# Side-chain recognition between a minibinder and a VOC domain-containing protein

Target, a VOC domain-containing protein: MCRAWVTPATGSTASPAKAPSEARGAPASLCSMDWKLELVFVPVSDVDRAKDFYVNKVGFNADYDERPMDGIRFVQLTPPGSGCSIAIGEGLNDAPPGTAPSLQLVVSDINAAHDQLKANGVDVSDVDIQDWGHFVYFADPDGNKWAVQYLPNRPNG

Starting minibinder: SLNYEEMTKFEKKVWDKYMRKMQKTYDKMMAHKEKDYEVNMQAMKEMKDIKKEIEKLKREHPDDGVVSFLLRFVEILMRIIALN

All structures and binding effects described here came from computation, and none was measured in an experiment.

## Trial 1: Q23R

With Q23R, in helix 1 of the binder, computed binding went up. Gln23 had rested against the target's Met69. Arginine kept that contact and added a hydrogen bond to the backbone of target Asp70, although binder Tyr26 lost touch with Met69. The longer side chain probably helped by carrying a hydrogen-bond donor within reach of this target loop. The variant became the parent sequence, on which further mutations were made.

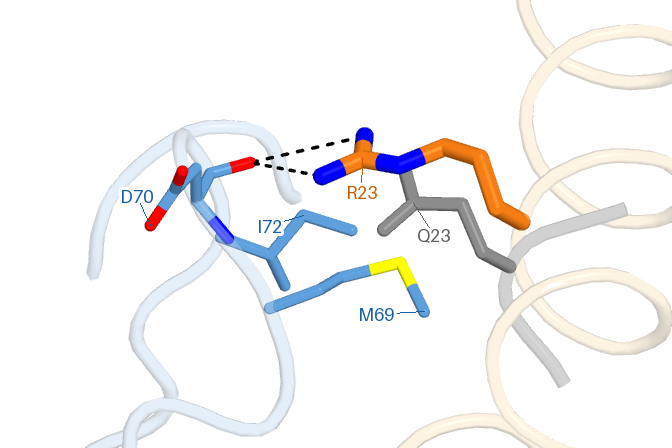
Q23R, with the old side chain in gray, the new one in orange, and target Met69, Asp70 and Ile72 in blue. In every panel, a dashed line is a polar contact in that particular model; the text counts only contacts that most of the models share.

## Trial 2: Y26N+F73W+L77R

Y26N+F73W+L77R gave a far poorer predicted binder and was set aside. In the parent sequence, Tyr26 of helix 1 lay against target Ile72 and hydrogen-bonded to the Gly91 backbone. In helix 3, Phe73 and Leu77 met target Pro68, and Leu77 also reached Ile72. The variant could not be placed reliably on the target, so its contacts are unknown. Shortening residue 26, enlarging residue 73 or bringing a charge onto a nonpolar patch could each have contributed.

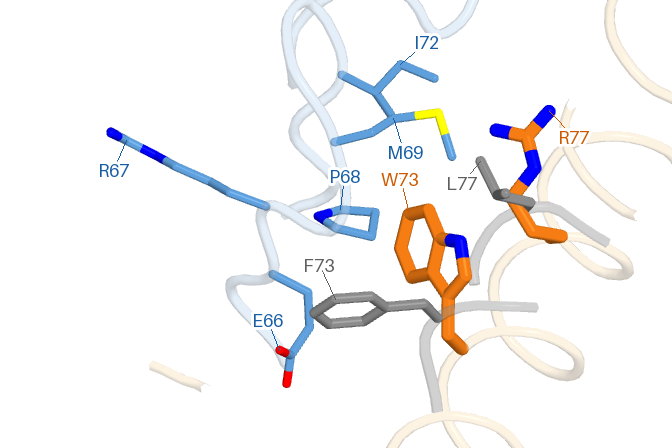
F73W and L77R beside target Glu66, Arg67, Pro68, Met69 and Ile72.

## Trial 3: M19Y+M30F

The helix 1 pair M19Y+M30F left computed binding about the same, and the parent sequence stood. Tyr19 preserved the methionine's contact with target Met69 and added a hydrogen bond to the Asp70 backbone. Met30 had only grazed the target loop from Gly91 to Asp94, whereas Phe30 settled against Gly91, Asn93 and Asp94. The contacts do not explain why this fuller interface brought no gain.

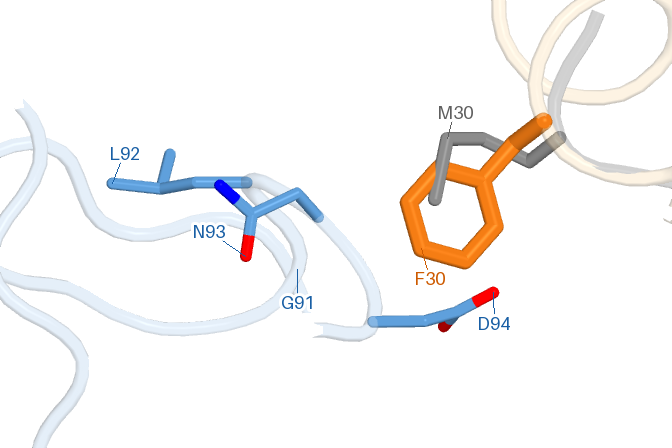
M30F beside target Gly91, Leu92, Asn93 and Asp94.

## Trial 4: L77A+I80F

L77A+I80F, both in helix 3, was computed to be strongly unfavorable and was not kept. Leu77 had covered target Pro68 and Ile72, while Ile80 had sat against target Phe74 and Leu92. No dependable bound arrangement emerged for the variant. Alanine may have left a gap in the hydrophobic interface, or the rigid phenyl ring may have crowded it, but the effects could not be separated.

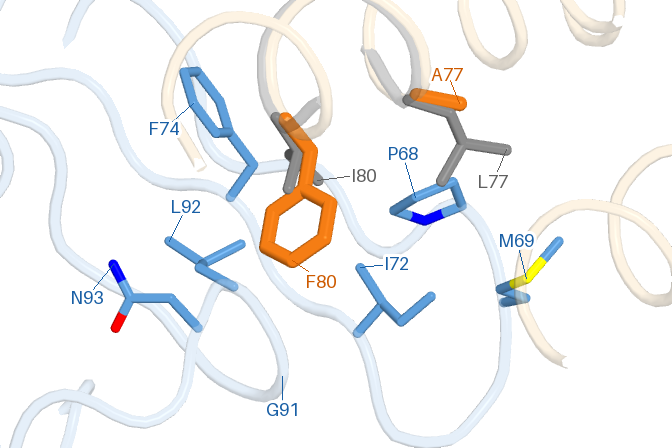
L77A and I80F, with the variant laid onto the parent's pose, near target Pro68, Ile72, Phe74 and Leu92.

## Trial 5: F73A+L83G

Computed binding went up sharply with F73A+L83G, again in helix 3. Ala73 still touched target Pro68, as the phenylalanine had. Leu83 had contacted target Leu39, whereas Gly83 only brushed Phe41. Elsewhere, binder Tyr26 regained target Met69, binder Phe69 met Pro68, and binder Arg79 met Phe74.

Removing bulk plausibly let the helix seat better, so that neighboring side chains reached the target, though neither mutation can be credited alone. Both entered the parent sequence.

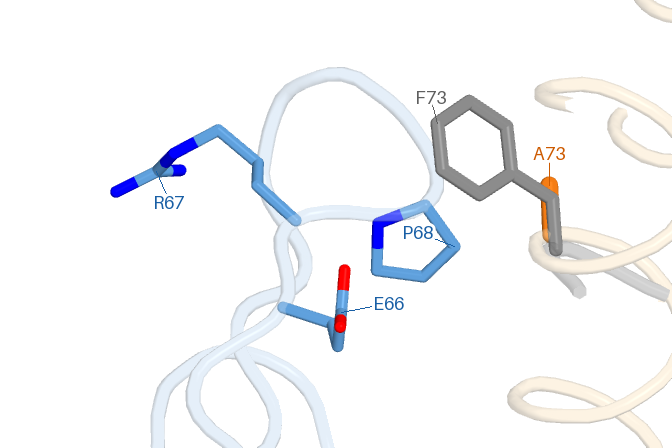
F73A beside target Glu66, Arg67 and Pro68.

## Trial 6: K33G

K33G, in the binder loop after helix 1, was computed to be essentially neutral. Lys33 had made only glancing contact with target Asp94, and Gly33 had no steady partner. Binder Phe69 also slipped off target Pro68. Despite their opposite charges, the lysine and aspartate apparently contributed little as a pair. The parent sequence was unchanged.

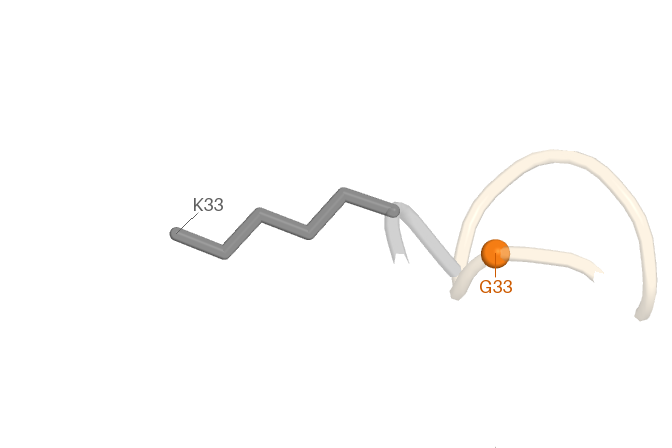
K33G in the binder, with no target residue near enough to be drawn.

## Trial 7: R23Y+L77F

With R23Y+L77F, computed binding went down steeply, and the pair was dropped. Tyr23 stayed against target Met69 but lacked the arginine's hydrogen bond to the Asp70 backbone. Phe77 touched target Pro68, Met69 and Ile72, just as Leu77 did in the parent sequence. However, binder Tyr26 lost Met69, and binder Arg72 lost its salt bridge to target Glu66. The missing polar interactions may account for the decline, and the larger ring at position 77 may also have disturbed the fit.

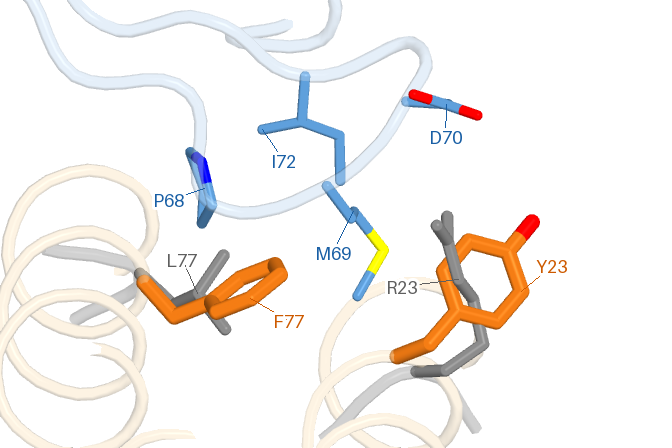
R23Y and L77F beside target Pro68, Met69, Asp70 and Ile72.

## Trial 8: M30W+N84L

M30W+N84L made a poorer predicted binder and was not carried forward. Met30 had leaned on target Asn93, and the tryptophan spread along the loop from Gly91 to Asp94. At the binder's C-terminus, Asn84 had hydrogen-bonded to the backbone of target Leu92. Leucine, whose side chain cannot form such a bond, only skimmed Leu92 and Asn93. Binder Phe69 also left target Pro68. The lost hydrogen bond is a plausible cause, although a cost from the tryptophan cannot be excluded.

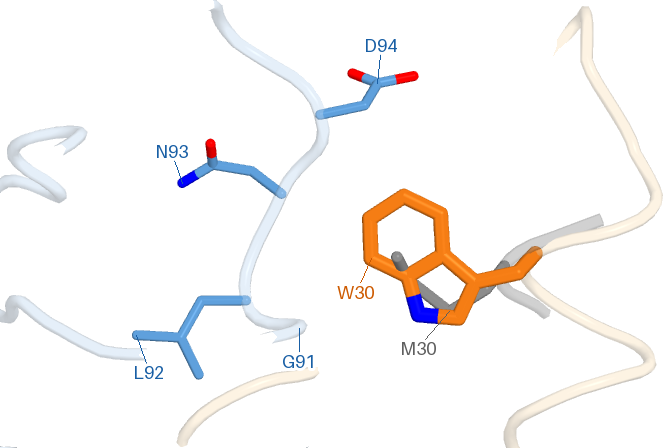
M30W alongside the target loop from Gly91 to Asp94.

## Trial 9: K33G+E34G+I76T

K33G+E34G+I76T was computed to be favorable and became the parent sequence. In the binder loop, Gly33 replaced the lysine's marginal contact with a backbone-to-backbone hydrogen bond to target Asp94. Gly34 lightly touched target Asn93, where Glu34 had had no steady partner. In helix 3, Thr76 kept the isoleucine's contacts with target Pro68 and Phe74 but gave up Glu66. Binder Lys35 gained target Asn93 and binder Asn84 gained Phe41, while binder Tyr26 and Leu77 lost Met69.

Since K33G alone had been neutral, the gain appeared to need at least one of the other mutations. Adjacent glycines may have let the loop bend toward the target, and removing Glu34 may have eased repulsion from Asp94. The smaller residue 76 could also have helped.

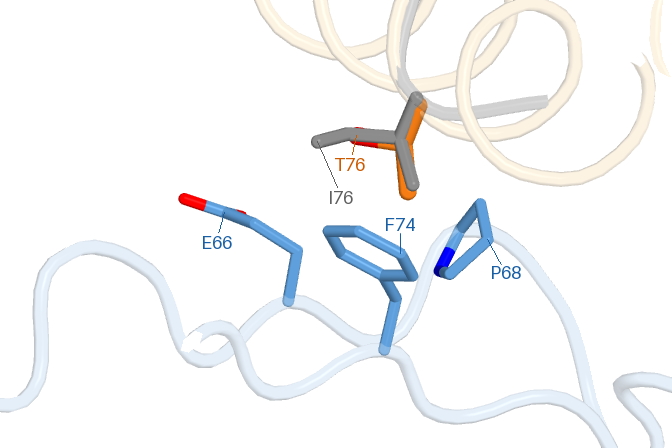
I76T beside target Glu66, Pro68 and Phe74.

## Trial 10: G34T+I80W

G34T+I80W was a much poorer predicted binder, so the parent sequence was retained. Thr34 met target Asn93 more fully than the glycine had. Trp80 kept the isoleucine's target partners, Phe74 and Leu92, and added Phe41 and a hydrogen bond to the Leu92 backbone. Binder Thr76 and Arg79 gained target Glu66 and Tyr64, respectively.

Against this, the bond from binder Gly33 to target Asp94 disappeared, as did the contacts of binder Lys35 with Asn93 and binder Asn84 with Phe41. A less flexible loop or an oversized ring may have displaced interactions worth more than those gained.

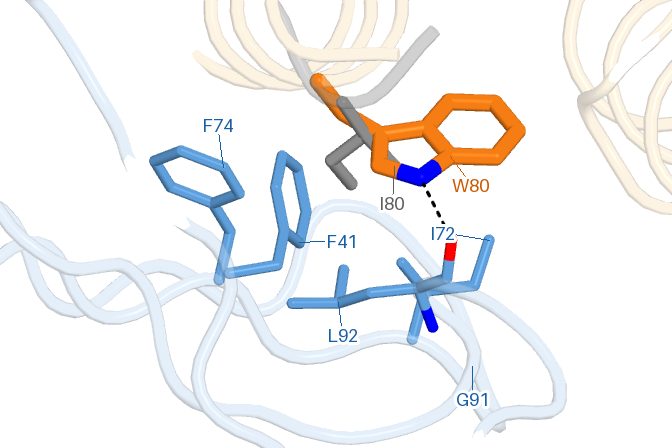
I80W among target Phe41, Ile72, Phe74, Gly91 and Leu92.

## Trial 11: R72E+I80V

Computed binding went down with the helix 3 mutations R72E+I80V, and neither was kept. Binder Arg72 had no steady target contact by this stage, but glutamate put a negative charge close to target Glu66. Val80 touched target Phe74 and Leu92 as isoleucine had, with a side chain one carbon smaller. Charge repulsion, looser hydrophobic packing or both could explain the result.

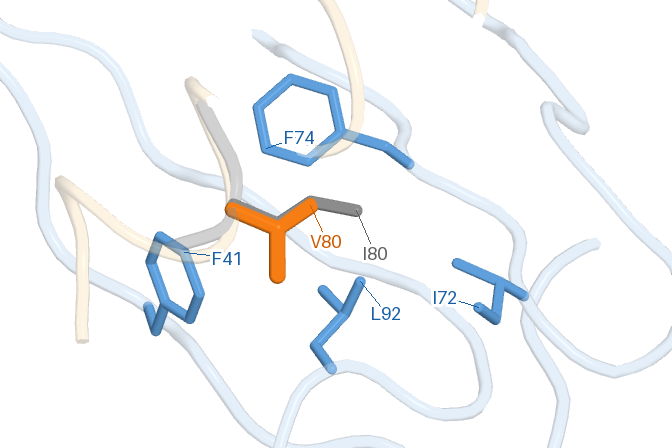
I80V among target Phe41, Ile72, Phe74 and Leu92.

## Trial 12: A73S

A73S made no appreciable difference to computed binding and was not adopted. Serine retained the alanine's contact with target Pro68 and added a hydrogen bond to its backbone, while binder Arg79 gained target Tyr64. The position thus tolerated a small polar group. The new bond may have merely repaid the cost of stripping water from the hydroxyl.

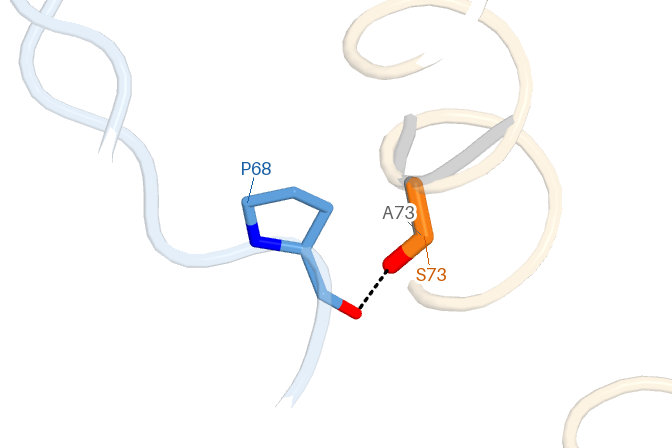
A73S next to target Pro68.

## Trial 13: A73L+L77D+N84Y

A73L+L77D+N84Y was computed to be highly unfavorable and was discarded. In the parent sequence, Ala73 and Leu77 had covered target Pro68, with Leu77 also on Ile72. Binder Asn84 had rested on target Phe41 and hydrogen-bonded to Asn93 and the Leu92 backbone. The variant's placement was too uncertain to assign contacts. A carboxylate facing nonpolar residues was a likely liability, as was added bulk at positions 73 and 84.

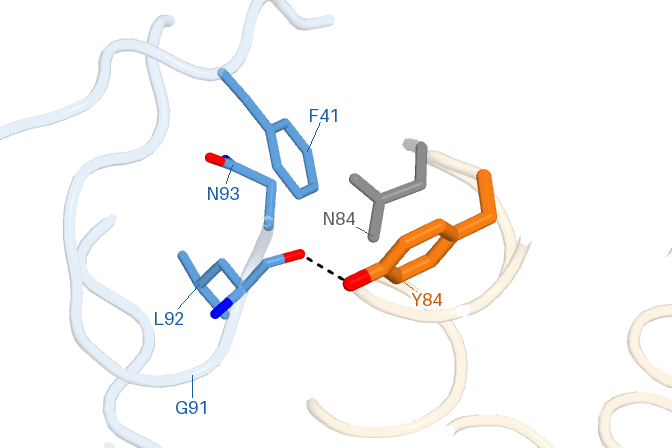
N84Y near target Phe41, Gly91, Leu92 and Asn93.

## Trial 14: K56E

After K56E, in helix 2, computed binding stayed roughly level, and the parent sequence was left alone. Neither lysine nor glutamate made lasting contact with the target, which probably explains why reversing the charge mattered so little.

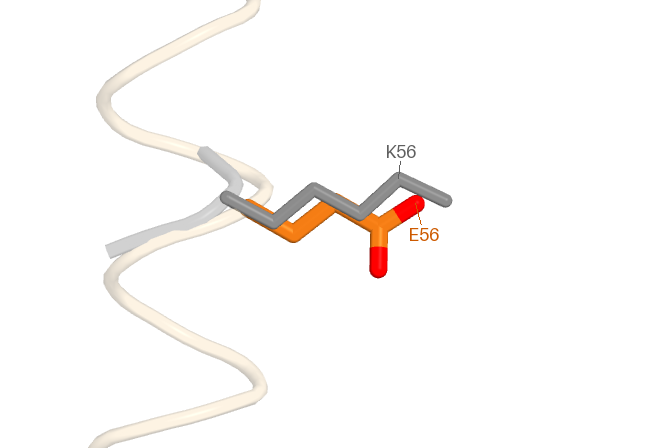
K56E in the binder, with no target residue close enough to show.

## Trial 15: R23I+Y26H

R23I+Y26H yielded a poorer predicted binder and was set aside. Ile23 remained against target Met69 but lost the hydrogen bond to the Asp70 backbone. His26 reproduced the tyrosine's contact with target Ile72 and its bond to the Gly91 backbone, and binder Leu77 regained Met69. Loss of the arginine's bond would fit trials 1 and 7, although the smaller ring at position 26 may have shared the blame.

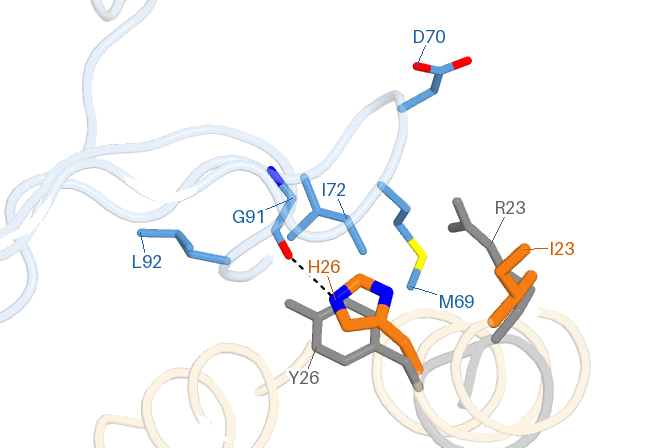
R23I and Y26H beside target Met69, Asp70, Ile72, Gly91 and Leu92.

## Trial 16: M19L+M30R

M19L+M30R sent computed binding down and was not kept. Met19 had lain against target Met69, whereas Leu19 scarcely reached it or Pro68. Arg30 kept the methionine's contact with target Asn93, hydrogen-bonded to the Gly91 and Asn93 backbones, and formed a salt bridge with Asp94. Yet binder Gly33 lost its bond to Asp94, and binder Lys35 and Asn84 lost their packing against Asn93 and Phe41, respectively. The arginine may have competed with the binder's own loop for the same target residues, and the looser contact at position 19 may have added to the cost.

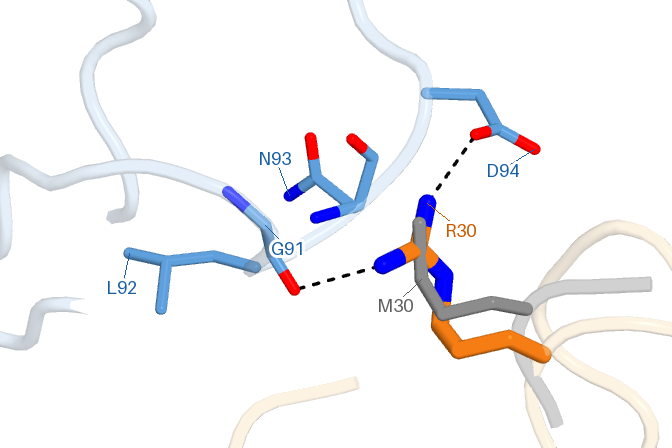
M30R beside target Gly91, Leu92, Asn93 and Asp94.

## What the target wants from a binder

The best design was the variant of trial 9, a far better predicted binder than the start, from which it differed by Q23R+K33G+E34G+F73A+I76T+L83G.

Final sequence: SLNYEEMTKFEKKVWDKYMRKMRKTYDKMMAHGGKDYEVNMQAMKEMKDIKKEIEKLKREHPDDGVVSFLLRAVETLMRIIAGN

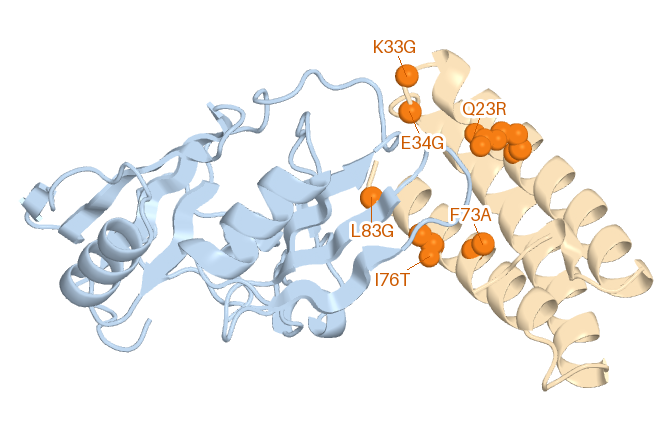
The whole final complex, with the target in pale blue, the binder in pale orange, and side chains that differ from the start as orange spheres.

The predictions favored medium-sized aliphatic residues at the center of the interface: binder Leu77 against target Pro68 and Ile72, and binder Ile80 against target Phe74 and Leu92. Around these they favored small residues, with alanine or serine at 73, threonine at 76 and glycine at 83, although the last two were tested only in combination.

At the edges, they favored hydrogen bonds to the backbone of the target's loops, from binder Arg23 to Asp70, Tyr26 to Gly91, Asn84 to Leu92, and Gly33, in a flexible glycine pair, to Asp94. Binder Met19 and Met30 sufficed against target Met69 and Asn93.

The predictions disfavored variants with a charged, tiny or aromatic residue at binder position 77, an aromatic residue at 80, an acid near target Glu66, or a replacement for Arg23 or Asn84. These cautions all rest on combined mutations. Extra contacts from a larger side chain were an unreliable guide to computed binding, especially when existing interactions were lost elsewhere.